An antibody Fv against a Methylobacterium DUF1508 protein

The surface covered by this Fv was mostly one face of an alanine-rich helix, together with the loop leading into it and the edge of a neighbouring strand. It belonged to a small DUF1508 domain-containing protein from Methylobacterium. Nothing was measured in the laboratory: all structures and effects on binding were computational predictions.

Target sequence: MHFQIRQDGDRWSWVLLGEADETIAESDQTFPSAAQASAAALAFAHLVARAGKSLTVTPSGTLPGTLL

Starting Fv: VH: EVQLVESGGGLVQPGGSLRLSCVASGLISPFSLDSWVRQAPGKGLEWVSAIFTRINITYYSDSVKGRFTISRDSSMNTLYLQMDSLRVEDTAVYFCARAEFDVDGGIVDSYVGFEYWGQGTLVTVSS VL: QSVVTQPPSVSAAPGQKVTISCSGGSFNLGGYSVSWYQQLPGTAPKLLIYDSSKRPSGIPDRFSGSKSGTSATLDITGLQTGDEADYYCGTDGTGDEFLVFGGGTKLTVL

Numbering runs sequentially along each chain. Antibody residues are marked heavy or light, and unmarked residues are the target's. At the start, the heavy chain lay along the helix from Ala34 to His46 and reached Phe3 and Ile5 on the strand, while the light chain covered Pro32 to Gln36. Each variant was built on the current lead and compared with it.

1. Heavy Y59A + V103I + S110Y was superior to the starting design by the score and became the current lead. In CDR-H3, heavy Ile103 kept the valine's contacts with Ala43 and His46 and added Leu42, while heavy Tyr110 lay over Ala35, Gln36 and Ala39, where serine had made no lasting contact. Heavy Ala59 gave up the tyrosine's contact with Ala34 and hydrogen bond to Ser38. Fuller coverage of the helix may have outweighed that loss, but no change was tested alone.

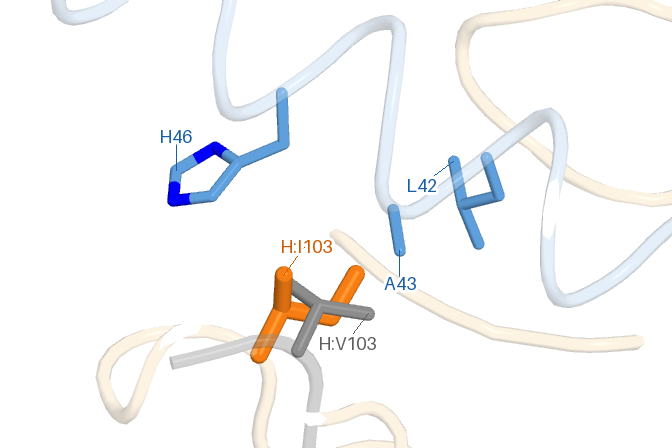
Heavy V103I beside Leu42, Ala43 and His46, with the old side chain gray, the new one orange and target residues blue. In every panel, a dashed line is a polar contact in that particular model; the text follows the consensus of the predictions, so the two can differ.

2. Heavy F31D was superior by the score and was carried forward. In CDR-H1, the phenylalanine had rested against Leu42 and His46. The aspartate still touched Leu42 but formed a hydrogen bond with His46, and heavy Phe52 and Arg54 gained contacts along the helix. A carboxylate is a natural partner for an imidazole NH, which probably explained the gain.

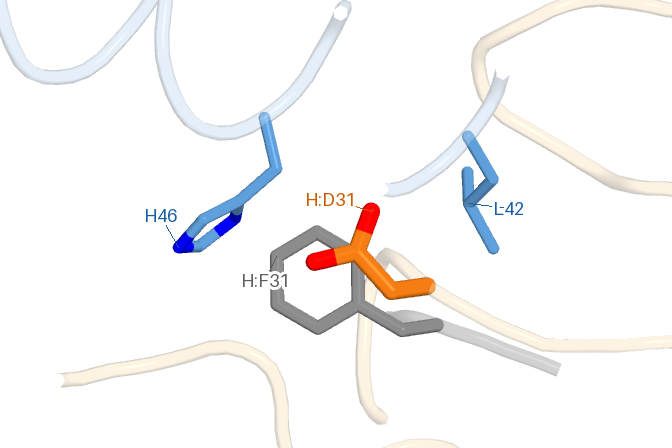
Heavy F31D with Leu42 and His46.

3. Heavy R54G proved inferior by the score and was dropped. The long CDR-H2 arginine had stretched across Leu42, Ala45 and His46, whereas glycine only grazed Leu42. Other contacts went too, including a hydrogen bond from heavy Asp104 to His46, suggesting that the arginine helped seat the surrounding loops.

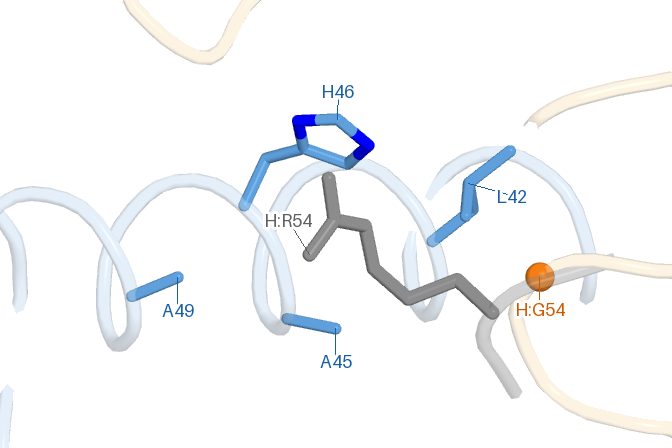
Heavy R54G with Leu42, Ala45, His46 and Ala49.

4. Heavy S32A + G106H with light F98W was far inferior by the score and was discarded. No reliable binding arrangement emerged. Heavy Ser32 and Gly106 had been marginal to the interface, near Leu42 and near Leu47 and Arg50 respectively, while light Phe98 had sat against Ala34 and Ala35. Either larger ring might have crowded the site, but the cause could not be assigned.

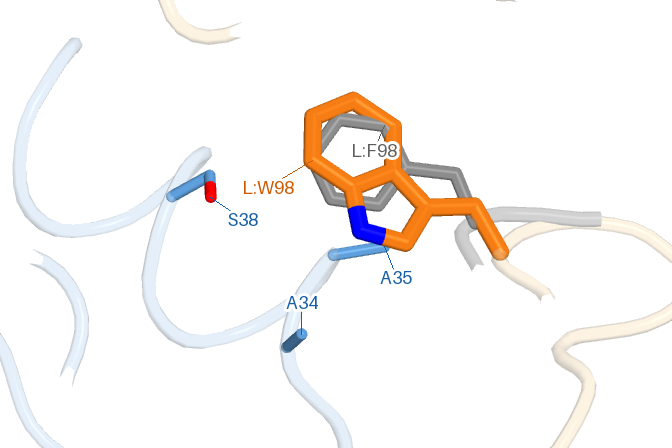
Light F98W with Ala34, Ala35 and Ser38.

5. Light G31R came out superior by the score and gave a new lead. The CDR-L1 glycine had made a backbone hydrogen bond to Gln36. Arginine instead reached a target loop and formed a salt bridge with Asp10. That pairing apparently outweighed having the positive charge of Arg11 close by.

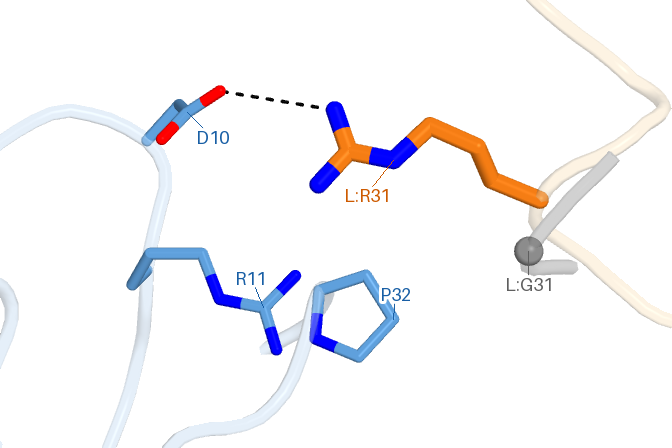
Light G31R with Asp10, Arg11 and Pro32.

6. Heavy D31F was far inferior by the score, and the aspartate stayed. Restoring the original phenylalanine preserved the packing against Leu42 and His46 but removed the hydrogen bond to the histidine. This supported the idea that the polar interaction was what mattered here.

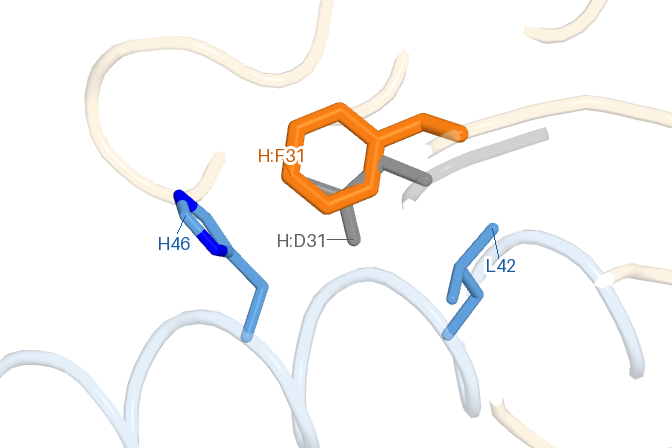
Heavy D31F with Leu42 and His46.

7. Heavy F52R + R54K + I55T was far inferior by the score and was not kept. The complex could not be modelled with confidence. In the current lead, these CDR-H2 residues covered the helix from Ser38 to His46, with heavy Ile55 also touching Phe3. Putting charge and a hydroxyl against such a largely nonpolar patch was plausibly costly, although the changes were not separated.

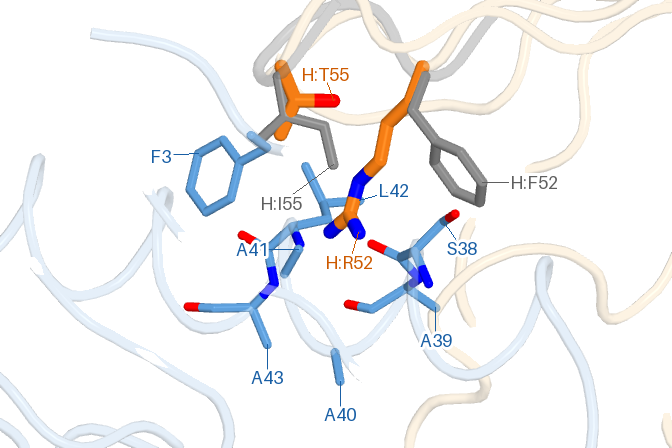
Heavy I55T and F52R, laid onto the earlier design's pose, with Phe3 and the helix from Ser38 to Ala43.

8. Light D96F was about level with the current lead by the score and was not adopted. The CDR-L3 aspartate had only brushed Trp12 and Ala34, while phenylalanine settled against both and against Ile5, a sensible setting for an aromatic ring. Gains and losses elsewhere may have cancelled the benefit: heavy Arg54 gained a hydrogen bond to His46, for example, but light Tyr32 lost its bond to the Pro32 backbone.

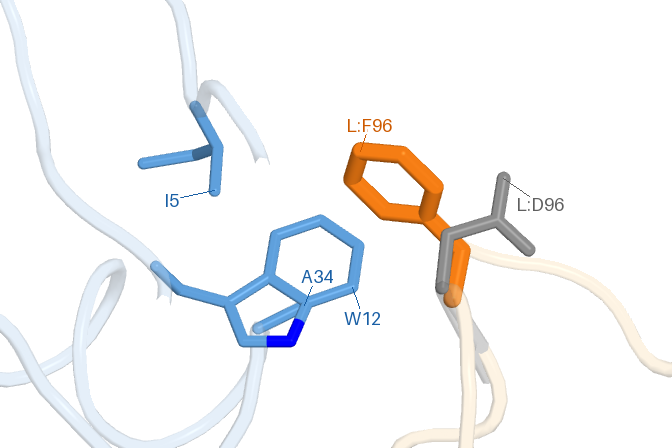
Light D96F with Ile5, Trp12 and Ala34.

9. Heavy A59M turned out far inferior by the score and was rejected. Neither alanine nor methionine made a persistent contact with the target, so the contacts did not explain the result.

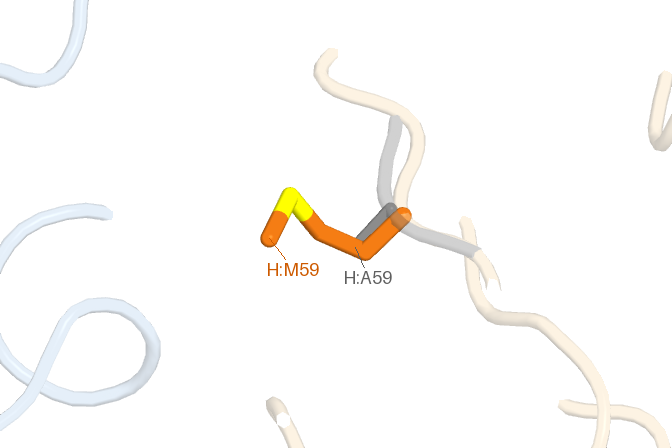
Heavy A59M, with no target residue near enough to be drawn.

10. Heavy D31Q + F52A + I57T was far inferior by the score, leaving the lead unchanged. Its placement on the target was uncertain. The changes removed the carboxylate facing His46, the ring over Ser38, Ala39 and Leu42, and the isoleucine against Phe3, Ile5 and Ser38. Any of these losses could have contributed.

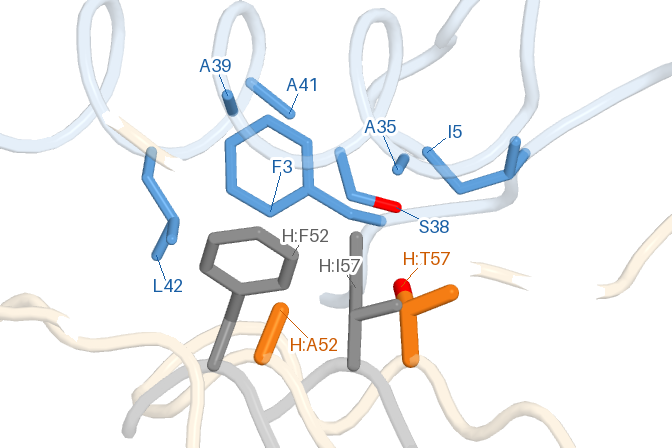
Heavy F52A and I57T with Phe3, Ile5, Ser38, Ala39 and Leu42.

11. Heavy D31F + D104V with light Y32W was far inferior by the score and was set aside. It yielded no trustworthy model of the complex. Both aspartates had been hydrogen-bonded to His46, and light Tyr32 to the Pro32 backbone. Heavy D31F had already been very damaging alone, so little could be concluded about the other two changes.

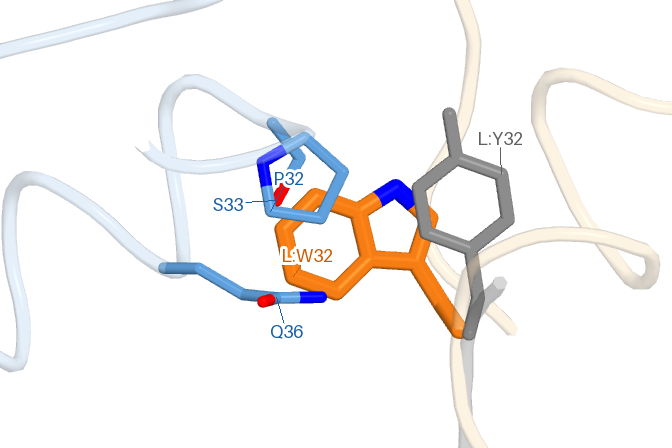
Light Y32W, laid onto the earlier design's pose, with Pro32, Ser33 and Gln36.

12. Heavy I103Y + Y110W with light F98V was inferior by the score and went no further. Heavy Tyr103 kept Ala43 and His46 but lost Leu42, as did heavy Phe52. Heavy Trp110 covered the same residues as the tyrosine, and light Val98 held Ala35 but no longer reached Ala34. The larger rings thus added no new partners, and thinner packing at Leu42 and Ala34 may have accounted for the decline.

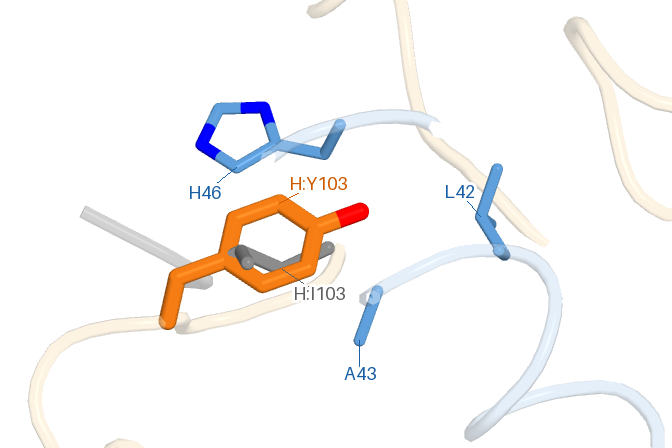
Heavy I103Y with Leu42, Ala43 and His46.

13. Heavy S32R + I57T with light D92P was far inferior by the score and was abandoned. With no dependable complex, only the old contacts offered clues. Light Asp92 had hydrogen-bonded to Ser33 and Gln36, which a proline side chain cannot do. Heavy Ile57 had bridged strand and helix, while heavy Ser32 had no stable contact. The damage could not be traced to one change.

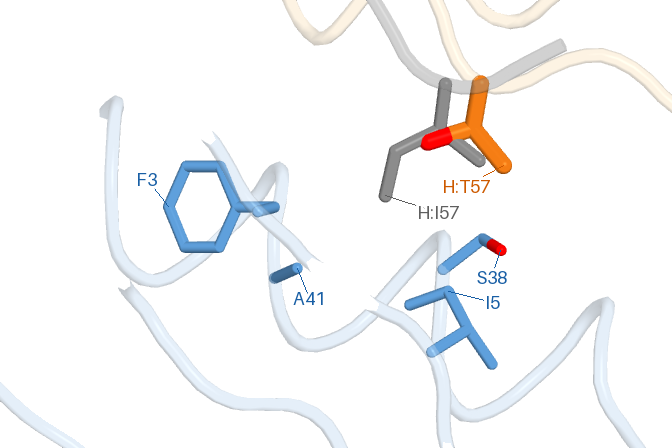
Heavy I57T with Phe3, Ile5, Ser38 and Ala41.

14. Heavy D31I was far inferior by the score, and the lead stood. Like phenylalanine, isoleucine packed against Leu42 and His46 without forming the aspartate's hydrogen bond. A new bond from heavy Arg54 to His46 did not compensate. Aromatic or aliphatic, a nonpolar residue seemed a poor substitute here.

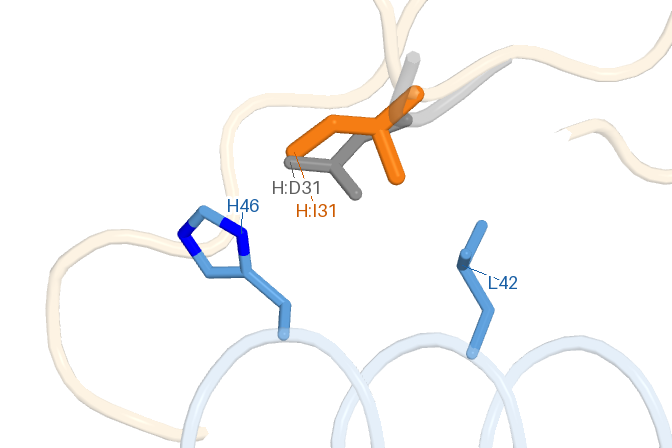
Heavy D31I with Leu42 and His46.

15. Light Y32F was inferior by the score, so the tyrosine was retained. The ring still lay against Pro32 and Ser33 and also touched Gln36, but the hydrogen bond to the Pro32 backbone disappeared with the hydroxyl. Light Asp92 lost its bond to Gln36 as well, suggesting that the hydroxyl helped organize this polar corner.

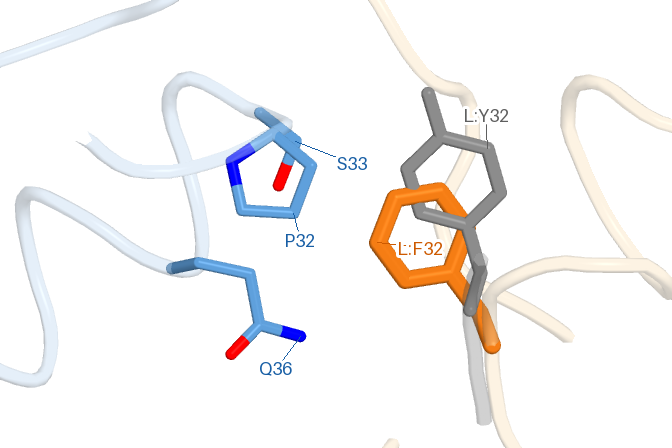
Light Y32F with Pro32, Ser33 and Gln36.

16. Heavy F52W + T58I with light L29I was far inferior by the score and was not carried forward. The prediction did not settle on a credible complex. Of the three original residues, only heavy Phe52 had consistently touched the target, at Ser38, Ala39 and Leu42. Tryptophan may have been too large there, though the other changes could have disturbed their loops.

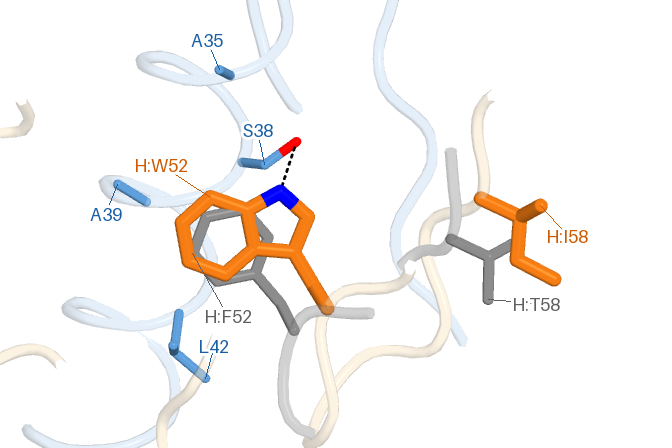
Heavy F52W and T58I with Ala35, Ser38, Ala39 and Leu42.

17. Heavy V108P + Y110Q with light F98Y was far inferior by the score and was discarded. Heavy Pro108 kept Ala43 but lost Ala39, heavy Gln110 made none of the tyrosine's contacts with Ala35, Gln36 and Ala39, and heavy Ile103 slipped off Leu42 and Ala43. Light Tyr98 kept the ring's contacts and added a hydrogen bond to Ser38, apparently too little to offset the weakened CDR-H3 packing.

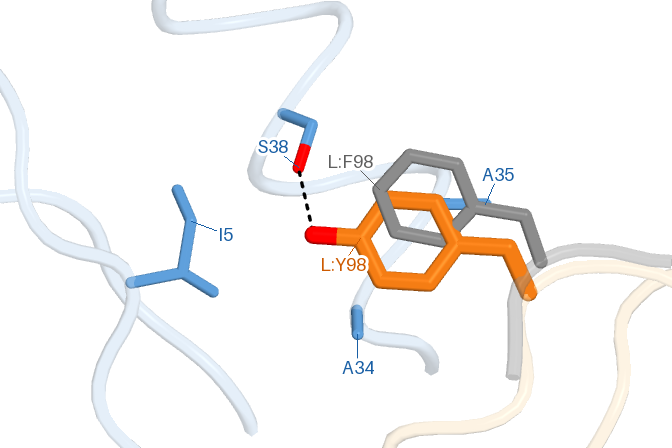
Light F98Y with Ile5, Ala34, Ala35 and Ser38.

18. Heavy I57Q + V112F with light D96F was superior by the score and became the lead. Heavy Phe112 reached Ala35, where valine had made no regular contact, and light Phe96 packed against Ile5 and Trp12. Heavy Gln57 kept Ile5 but released Phe3 and Ser38, while heavy Arg54 traded its Leu42 contact for a hydrogen bond to His46. Since light D96F alone had made little difference, the gain probably involved one or both heavy changes, perhaps acting together with it.

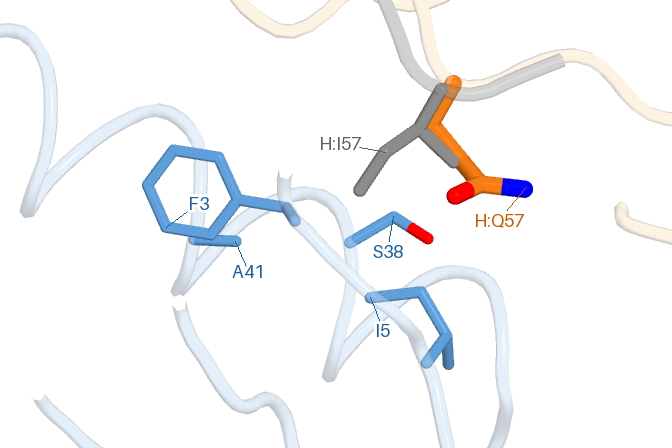
Heavy I57Q with Phe3, Ile5, Ser38 and Ala41.

Variant 18 was the best design overall, far superior to the start by the score and with a confidently predicted interface. It carried heavy F31D + I57Q + Y59A + V103I + S110Y + V112F and light G31R + D96F.

Final Fv: VH: EVQLVESGGGLVQPGGSLRLSCVASGLISPDSLDSWVRQAPGKGLEWVSAIFTRINQTAYSDSVKGRFTISRDSSMNTLYLQMDSLRVEDTAVYFCARAEFDIDGGIVDYYFGFEYWGQGTLVTVSS VL: QSVVTQPPSVSAAPGQKVTISCSGGSFNLGRYSVSWYQQLPGTAPKLLIYDSSKRPSGIPDRFSGSKSGTSATLDITGLQTGDEADYYCGTDGTGFEFLVFGGGTKLTVL

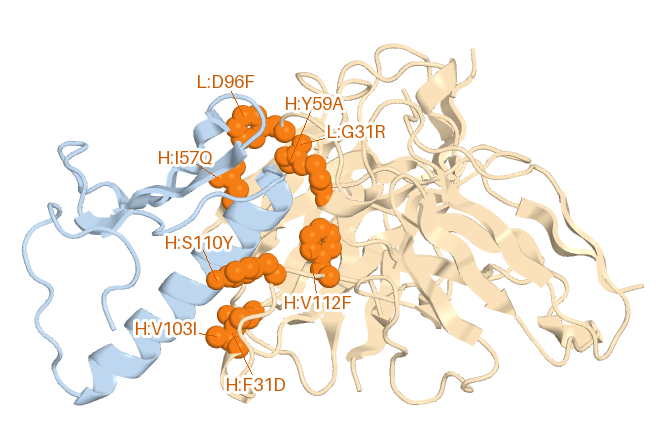
The final complex, with the target pale blue, the binder pale orange and side chains that differ from the start as orange spheres.

The predictions favored nonpolar cover over the middle of the helix, whose alanines let large side chains approach closely. In the final model, heavy Phe52, Ile55, Phe101 and Ile103 surrounded Leu42. Heavy Tyr110 lay on Ala39, Ala40 and the target's Phe31, heavy Phe112 and light Phe98 met Ala35, and light Phe96 covered Ile5 and Trp12. Support for these residues came mostly from contacts and combined changes.

Single changes gave firmer evidence at the two ends of the site. At His46, the predictions favored aspartate at heavy 31 and the long arginine at heavy 54. Heavy Asp104 also bonded to this histidine and paired with Arg50, though it was never changed alone. At the other end, they favored arginine at light 31 for Asp10 and tyrosine at light 32, with light Asp92 bonding to Ser33 and Gln36 nearby. The tyrosine's bond to Pro32 was absent from the final model, so its precise role remained uncertain.

The predictions argued against phenylalanine or isoleucine at heavy 31, glycine at heavy 54, methionine at heavy 59 and removal of the light Tyr32 hydroxyl. More tentatively, they discouraged replacing heavy Phe52 or thinning the CDR-H3 packing on the helix.